Scientist: Which surface of glycine reductase does this antibody Fv cover?

Colleague: A patch of helices and loops, including a loop rich in lysine and glycine. Nothing here is measured: both the structures and the effects of mutations are computed predictions.

Scientist: The target sequence is: MRIILFFDQIQSGTGGKEGSNVELAVEKGGIGSYLMFEEYIKEIGGTVIATTYCSDNYFKDNEETVLSKMEGLVNKVKADILLCGPCFNYHNYAEMSSVLADYIQKKTECKPIVVCSEENADVIEKYKNDIVMVKMPKKGGTGLRESLKNMAKVIKKVHNNEKLAVEDNIYL

The starting Fv, numbered sequentially along each chain, is: VH: QVQLVQSGAEVKKPGSSVKVSCKASGYTFTDHFMHWVRQAPGQGLEWIGVIDPKDGDTAYNQKFKGRATITADKSTSTAYMELSSLRSEDTAVYYCARGDEEKGEFFFILDVWGQGTLVTVSS VL: QIQLTQSPSSLSASVGDRVTITCSASSSVYLMYWYQQKPGKAPKAWIYKTSNLESGVPSRFSGSGSGTDYTLTISSLQPEDFATYYCQQALDYPYTFGGGTKVEIK

Folding the sequences together gives this model.
Amino acid sequence: MRIILFFDQIQSGTGGKEGSNVELAVEKGGIGSYLMFEEYIKEIGGTVIATTYCSDNYFKDNEETVLSKMEGLVNKVKADILLCGPCFNYHNYAEMSSVLADYIQKKTECKPIVVCSEENADVIEKYKNDIVMVKMPKKGGTGLRESLKNMAKVIKKVHNNEKLAVEDNIYL
Amino acid sequence: QVQLVQSGAEVKKPGSSVKVSCKASGYTFTDHFMHWVRQAPGQGLEWIGVIDPKDGDTAYNQKFKGRATITADKSTSTAYMELSSLRSEDTAVYYCARGDEEKGEFFFILDVWGQGTLVTVSS
Amino acid sequence: QIQLTQSPSSLSASVGDRVTITCSASSSVYLMYWYQQKPGKAPKAWIYKTSNLESGVPSRFSGSGSGTDYTLTISSLQPEDFATYYCQQALDYPYTFGGGTKVEIK
């Protein structure tokens, strides 16, 4: 199972929460926050082939370019899964991830998954019926380890075209 | 200037309770998690738990199962830690410490500490 | 929970010496955090995200490491560096600290 990660400037370790203008970039393999869930990805037979990232400010100003480049990348490397997150309670990250996920699902064979906390209520309400959105605690919240294990289980189910239900801890 | 000021030292008998206060100033109280850490005499640091002052959400070290209660009062920018059923081994300096999400990737780093509150438990 | 083992527990060194303190985690952590504590005082945040110095920390301090093994290094020990140093993981609750390394000046 071939996975591409999509991170913001914080989760990639390349910028701060405000005023960052980090241009879309690609790194081979998993970087940044991937280490916190690497073991769970390996347990489901996943391989992170690339980590992509940009700042939310860059995405806002260059949306069409980011969408087009991400489409080209997932097709070129034949990615199975685009994992956007964990976004936690970072609203702009959850929003750009949902825009990207909706686009990639419509334009490619790659299956996107967005992972964010309930504090992103407006984003969740807008996209939950169109894309797979997995529950996650806010940053610093309880239950992180179990949520990351569940995220990996949902990735495997999505890859296998299995139906998802309330017990999979997705937003419905 | 960010500052955490704790309540004064206390002497307690075994089986009683203690409630330590931590008043925050110089920042928006609800924007940062508040942690509690203790240090027994001549010993290392031990994490007790944390509160999100925004919504009252808490997490605790299981070692303090049912004995520790962490609360926050948004109106006074004050966090509290209550430890019940005190034992002599609970003699320690108790610290509050502020979380800083900018410097932590997953959870918060403790960037500002209170001065500490000595709690002595003796018969 | 993730346990941290610091080594050595104490050391005595001369002014100008290079000092290295190690911290070993019971399972892989992503990043390590370090605190300095002087006698009778609260700990101070010292190094965050493995290698970044807090504001006001002298450049003679450095941090490095990955996976389970991390170090704090003082390139040229000064009298004001007399303190106990603690490592900390912030990957998972409960937060855990190393047992501390007490640095004494000869």
């Amino acid at each position: 199972m071939r996975i591409i990660l999509f991170f913001d400037q914080i989760q990639s370790g390349t910028g701060g929460k405000e005023g960052s203008n980090v241009e879309l970039a690609v790194e081979k393999g998993g970087i940044g926050s991937y280490l916190m869930f690497e073991e769970y990805i390996k347990e489901i037979g996943g391989t992170v082939i690339a980590t992509t990232y940009c700042s939310d400010n860059y995405f806002k100003d260059n949306e069409e370019t980011v969408l087009s480049k991400m489409e080209g990348l997932v097709n070129k490397v034949k990615a199975d899964i685009l994992l956007c997150g964990p976004c936690f309670n970072y609203h702009n990250y959850a929003e750009m991830s949902s825009v990207l996920a909706d686009y990639i699902q419509k334009k490619t064979e790659c299956k996107p998954i967005v992972v964010c906390s309930e504090e992103n209520a407006d984003v969740i309400e807008k996209y939950k019926n169109d894309i797979v959105m997995v529950k996650m605690p806010k940053k610093g919240g309880t239950g992180l380890r179990e949520s990351l294990k569940n995220m990996a289980k949902v990735i495997k189910k999505v890859h296998n075209n299995e139906k998802l239900a309330v017990e999979d801890n997705i937003y419905l | 200037q960010v500052q955490l000021v704790q309540s004064g030292a206390e002497v307690k008998k075994p089986g009683s309770s203690v409630k330590v206060s931590c008043k925050a100033s110089g920042y928006t109280f609800t924007d940062h998690f508040m942690h509690w850490v203790r240090q027994a005499p001549g010993q290392g640091l031990e994490w007790i738990g944390v509160i999100d002052p925004k919504d009252g959400d808490t997490a605790y070290n299981q070692k303090f199962k049912g004995r520790a209660t962490i609360t926050a009062d948004k109106s006074t920018s004050t966090a509290y830690m209550e430890l019940s059923s005190l034992r002599s081994e609970d003699t320690a300096v108790y610290y509050c410490a502020r979380g800083d999400e900018e410097k932590g990737e997953f959870f918060f780093i403790l960037d500002v500490w209170g001065q500490g509150t000595l709690v002595t438990v003796s018969s | 929970q993730i346990q941290l083992t610091q080594s050595p527990s104490s050391l005595s060194a001369s002014v100008g010496d290079r000092v290295t303190i190690t911290c070993s985690a019971s399972s892989s952590v992503y990043l390590m955090y370090w605190y300095q504590q002087k006698p009778g005082k609260a700990p101070k945040a010292w190094i965050y995200k493995t290698s970044n110095l807090e504001s006001g920390v002298p450049s003679r301090f450095s941090g490095s490491g990955s996976g389970t093994d991390y170090t704090l290094t003082i390139s040229s020990l000064q009298p004001e560096d007399f303190a106990t140093y603690y490592c900390q993981q912030a990957l998972d609750y409960p937060y855990t600290f190393g047992g501390g390394t007490k640095v004494e000046i000869k």

What comes of heavy-chain D to H at position 57 and A to D at position 59?

Colleague: The candidate ranks far worse than the start, which is our reference, meaning the best design so far. Heavy-chain H57 brushes target T142 instead of K138 and G141, while heavy-chain D59 sits closer against that threonine than alanine does. Heavy-chain E101 loses its salt bridge to target K17, which may contribute.

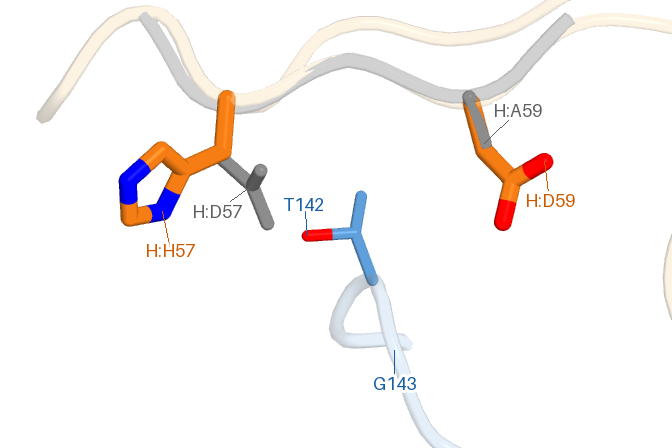
Heavy-chain D to H at position 57 and A to D at position 59 near target T142 and G143, with old side chains gray, new ones orange and target residues blue. Each close-up shows one of several predicted models, with close polar atoms joined by dashes; only those that persist from model to model count as bonds in the text.

Scientist: And heavy-chain D to Y at position 52 and F to G at position 107, with light-chain Y to W at position 30?

Colleague: Far less likely to bind, by the model. In the reference, heavy-chain D52 pairs with target K138, heavy-chain F107 covers target G140 and L144, and light-chain Y30 meets target G32 and L35. The candidate cannot be placed reliably, so its contacts are unknown.

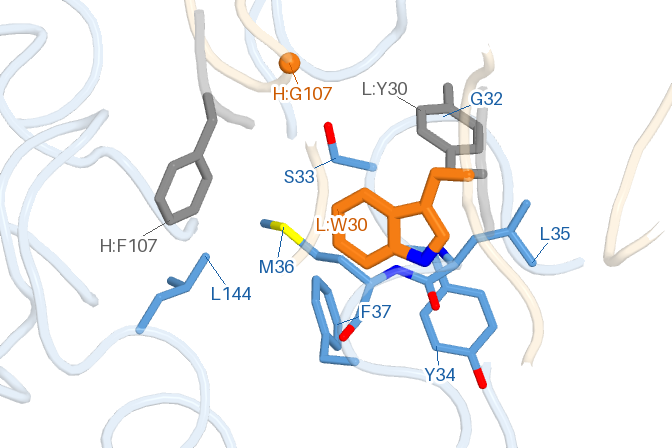
Light-chain Y to W at position 30 and heavy-chain F to G at position 107, overlaid on the reference pose near target G32, L35 and L144.

Scientist: What about heavy-chain F to T at position 33, E to L at position 105 and F to L at position 106?

Colleague: They are predicted to be very harmful, and the pose is uncertain. Two interface rings go: heavy-chain F33 on target K138 and G140, and heavy-chain F106 on target S33 and M36. The glutamate makes only glancing contact.

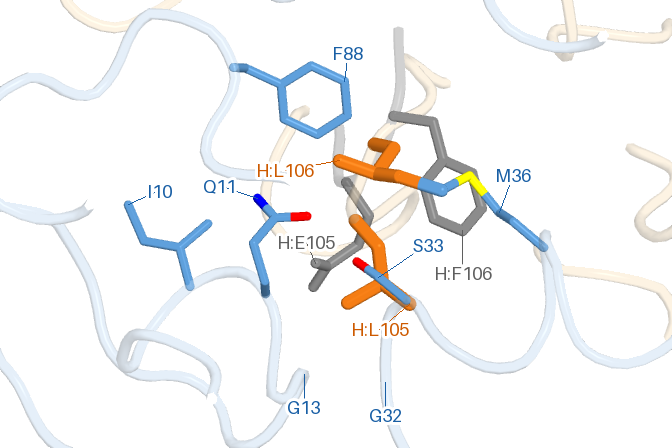
Heavy-chain E to L at position 105 and F to L at position 106, near target I10, S33 and M36.

Scientist: Heavy-chain E to T at position 101 and F to P at position 107?

Colleague: That ranks far worse. Heavy-chain T101 gives up the salt bridge to target K17 and a backbone hydrogen bond to K139. The proline touches target M36 instead of G140 and L144. New contacts elsewhere apparently do not compensate.

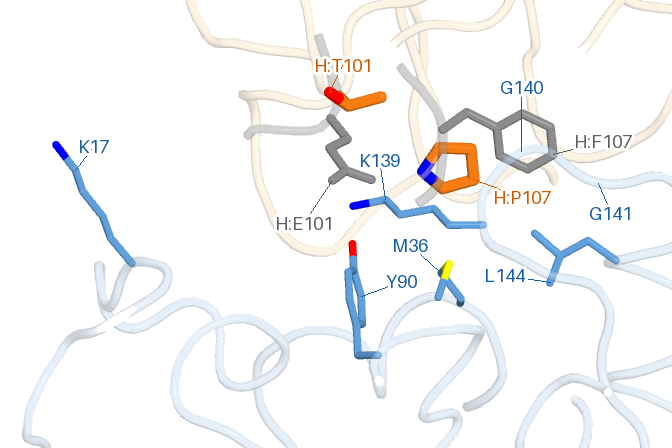
Heavy-chain E to T at position 101 and F to P at position 107, near target K17, M36 and K139.

Scientist: How do heavy-chain F to S at position 33 and F to H at position 107 fare?

Colleague: A weaker binder is expected. Serine lets go of target K138 and G140, and histidine only grazes target L144. Both are more polar than phenylalanine and probably cover this surface less well.

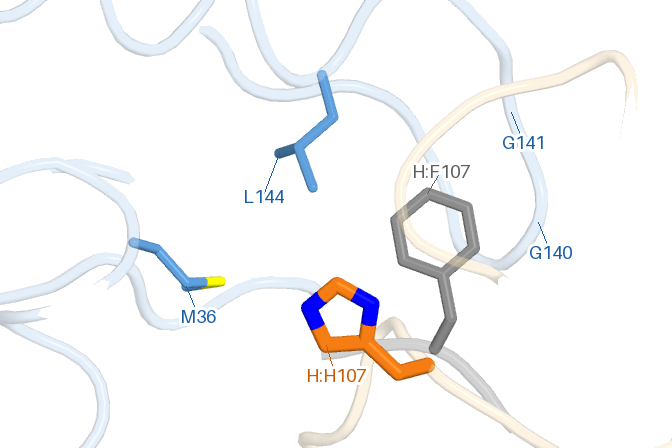
Heavy-chain F to H at position 107, near target G140 and L144.

Scientist: Heavy-chain E to F at position 101 and F to V at position 106, plus light-chain D to K at position 92?

Colleague: The set is predicted to be strongly deleterious, with no dependable pose. It removes the acids paired with target K17 and R145 and shrinks the side chain on target M36. Lysine might also repel that arginine.

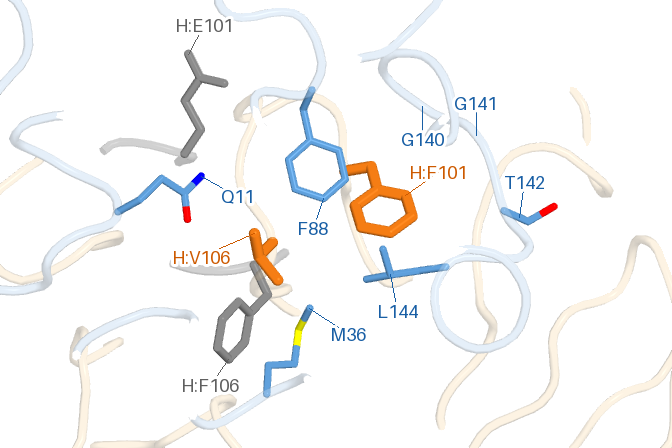
Heavy-chain E to F at position 101 and F to V at position 106, near target M36 and G140.

Scientist: And heavy-chain D to Y at position 52 with F to T at position 106?

Colleague: This ranks far worse, and its placement is unresolved. Losing both a charge partner for target K138 and the ring on target S33 and M36 is a plausible cause.

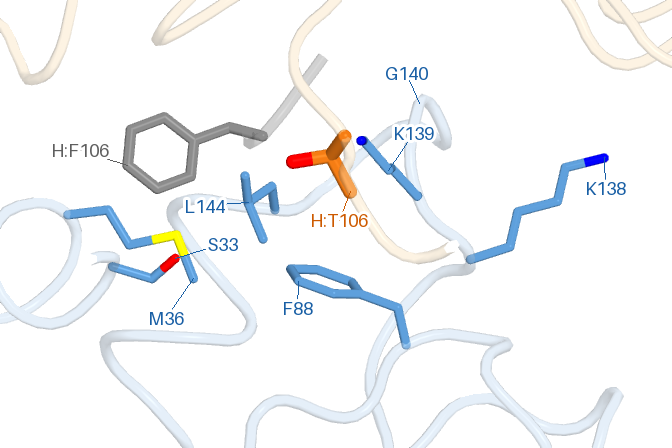
Heavy-chain F to T at position 106, overlaid on the reference pose near target S33 and M36.

Scientist: Heavy-chain E to D at position 102 and F to E at position 108?

Colleague: By the model, it is much less likely to bind. The side chain against target K17 shortens, and a charge replaces the ring on target K139 and G140. No trustworthy pose shows what either does instead.

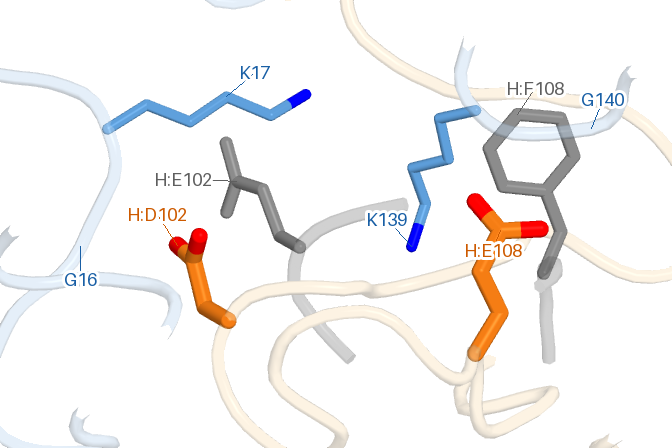
Heavy-chain E to D at position 102 and F to E at position 108, near target K17, K139 and G140.

Scientist: What of heavy-chain D to S at position 55, E to Q at position 102 and G to N at position 104?

Colleague: It ranks worse. The pose shifts and asparagine hydrogen-bonds to target N89 and K139, but serine loses the salt bridge to target K138 and glutamine leaves target K17. The lost charges may outweigh the gain.

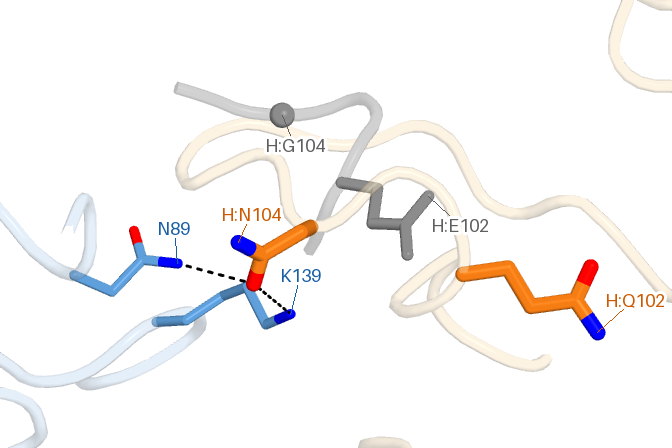
Heavy-chain E to Q at position 102 and G to N at position 104, near target N89 and K139.

Scientist: Heavy-chain K to E at position 103 with light-chain Y to D at position 93?

Colleague: The pair is predicted to be beneficial, and this candidate becomes the reference. Where lysine has no steady partner, heavy-chain E103 forms a salt bridge with target K17 and rests on Y90. Light-chain D93 trades target G140 for contact with T142 and a hydrogen bond to the G143 backbone. The pose shifts, and heavy-chain E101 releases target K17. Acids plausibly suit this lysine-rich site, though neither mutation is tested alone.

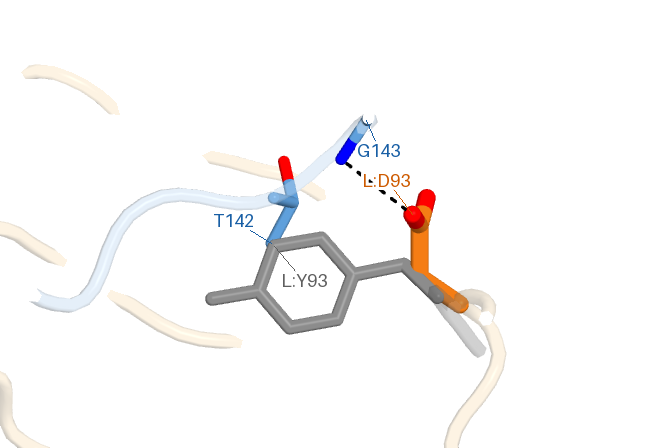
Light-chain Y to D at position 93, near target T142 and G143.

Scientist: From there, heavy-chain F to I at position 33 and light-chain D to R at position 93?

Colleague: Expect a much weaker binder. The ring spans target K138 through G141, whereas isoleucine reaches only K139. Arginine bonds to the backbone of target G140 instead of G143, bringing positive charge to an already basic loop.

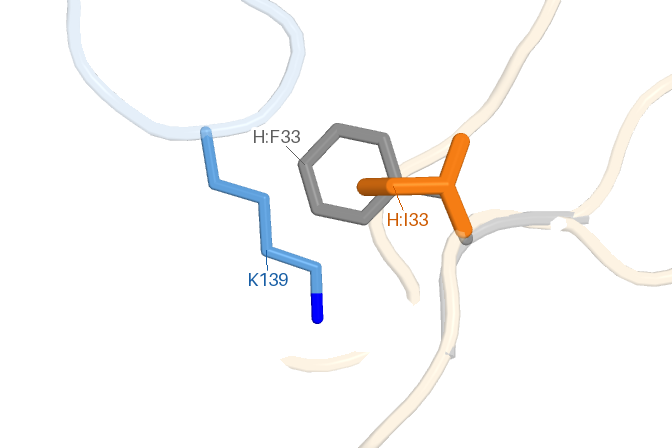
Heavy-chain F to I at position 33, near target K139.

Scientist: Heavy-chain D to I at position 52 and D to A at position 57, with light-chain D to I at position 93?

Colleague: Together they are predicted to be very harmful. Target K138 loses its salt bridges to heavy-chain D52, D57 and even the unchanged D55. Light-chain I93 still touches target T142 but lacks the hydrogen bond to G143.

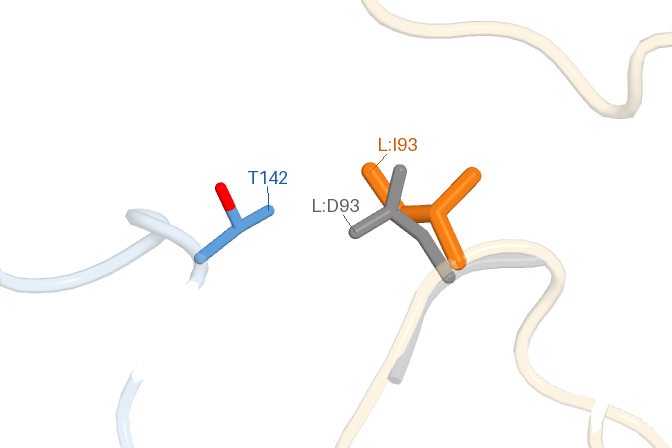
Light-chain D to I at position 93, near target T142.

Scientist: What about heavy-chain E to T at position 101 and F to S at position 108, with light-chain Y to W at position 95?

Colleague: That ranks better, and all three enter the reference. Threonine keeps contact with target K139 and G140, tryptophan stays on target T142, and serine replaces a ring that no longer has a steady contact. Heavy-chain E103 gains a salt bridge to target K139, and heavy-chain F106 a backbone hydrogen bond to target G140. Heavy-chain E101 may be dispensable now that E103 holds target K17.

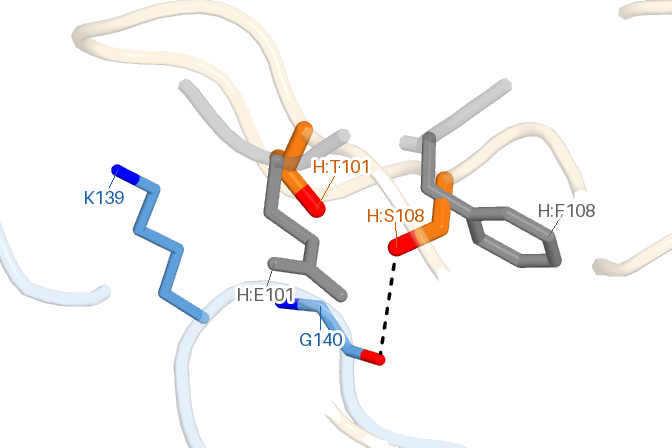
Heavy-chain E to T at position 101 and F to S at position 108, near target K139 and G140.

Scientist: Heavy-chain D to Q at position 57 and T to W at position 101?

Colleague: The model makes this less likely to bind. Glutamine drops a faint contact with target K138, and tryptophan keeps target K139 but not G140. The newly gained salt bridge and hydrogen bond disappear, perhaps because the bulky ring disturbs the binder's loop.

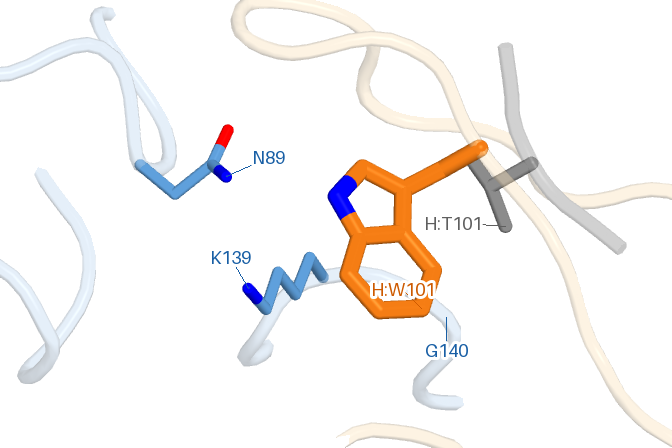
Heavy-chain T to W at position 101, near target N89, K139 and G140.

Scientist: And heavy-chain D to N at position 55 with light-chain Y to F at position 30?

Colleague: It ranks far worse. Phenylalanine lies on target L35 and M36 just as tyrosine does, but neutral asparagine loses the salt bridge to target K138, making it the likelier cause.

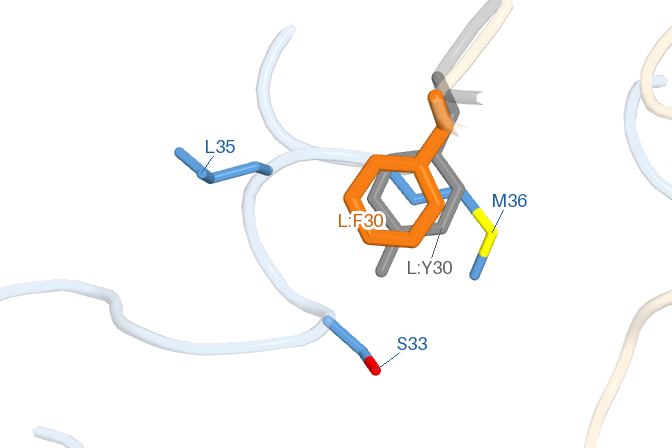
Light-chain Y to F at position 30, near target L35 and M36.

Scientist: Heavy-chain E to S at position 105 and light-chain Y to V at position 30?

Colleague: These are predicted to be deleterious. Serine loses faint contacts with target I10 and K139, and valine seems too short to cover target L35 and M36. Heavy-chain F106 also loses its backbone bond to target G140.

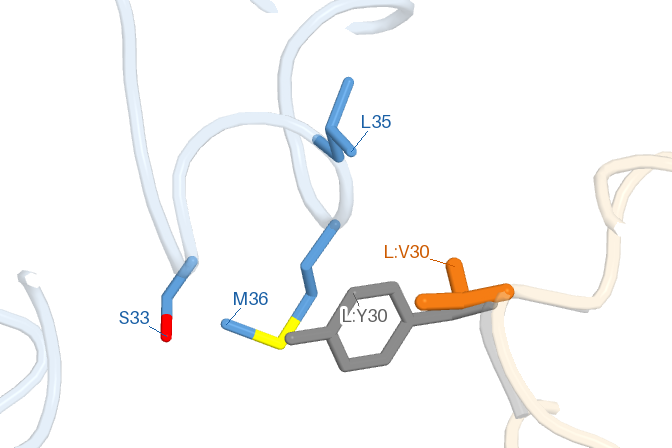
Light-chain Y to V at position 30, near target L35 and M36.

Scientist: How about heavy-chain F to P at position 107 and I to W at position 109?

Colleague: This is expected to be a stronger binder and becomes the reference. Proline keeps target L144 but leaves M36, and neither residue at heavy-chain position 109 steadily touches the target. Elsewhere, contacts with target I10 and K139 appear while a salt bridge and a hydrogen bond go, so the contacts do not clearly explain the gain.

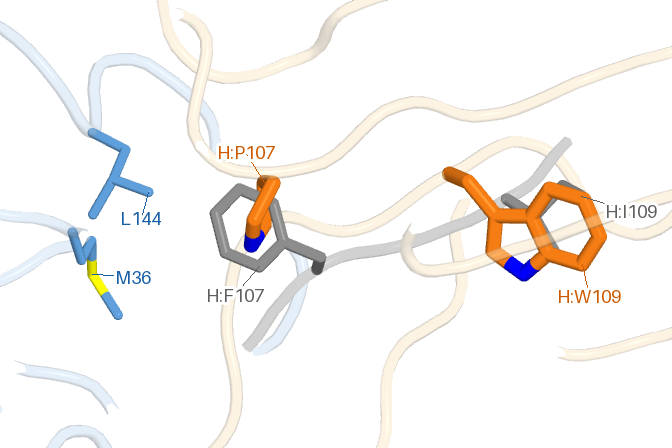
Heavy-chain F to P at position 107 and I to W at position 109, with target M36 and L144.

Scientist: Which design is best overall?

Colleague: That one, which ranks far better than the start and has a confidently predicted interface. It carries heavy-chain T101, E103, P107, S108 and W109, and light-chain D93 and W95: VH: QVQLVQSGAEVKKPGSSVKVSCKASGYTFTDHFMHWVRQAPGQGLEWIGVIDPKDGDTAYNQKFKGRATITADKSTSTAYMELSSLRSEDTAVYYCARGDTEEGEFPSWLDVWGQGTLVTVSS VL: QIQLTQSPSSLSASVGDRVTITCSASSSVYLMYWYQQKPGKAPKAWIYKTSNLESGVPSRFSGSGSGTDYTLTISSLQPEDFATYYCQQALDDPWTFGGGTKVEIK

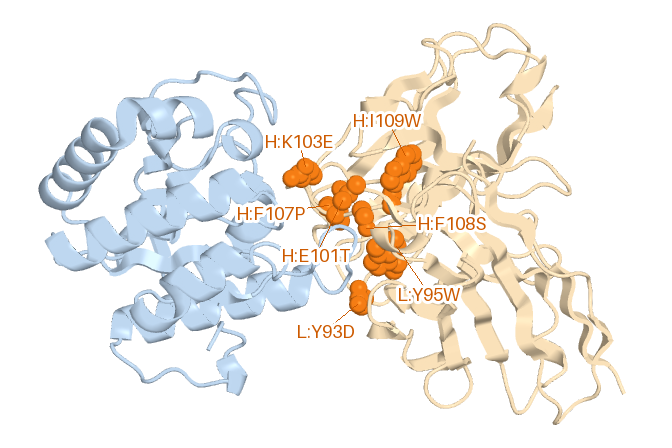
The final complex, with the target pale blue, the binder pale orange and side chains that differ from the start as orange spheres.

Scientist: So what does this target want from a binder?

Colleague: The predictions favor acids facing its positive charges: heavy-chain D52 and D55 at target K138, heavy-chain E103 at target K17, and light-chain D92 at target R145. They favor rings at heavy-chain positions 33 and 106 against the target's K138 to G141 loop, and at light-chain position 30 over target L35 and M36. Light-chain D93 and W95 meet target T142, with the aspartate supplying hydrogen bonds.

Candidates that remove those acids or replace those rings with smaller side chains rank worse, so both moves look best avoided, though every mutation comes in company. Context matters too: heavy-chain T101 and P107 together are predicted to be very harmful in the starting design, yet both belong to the best one, where the pose and their neighbors differ.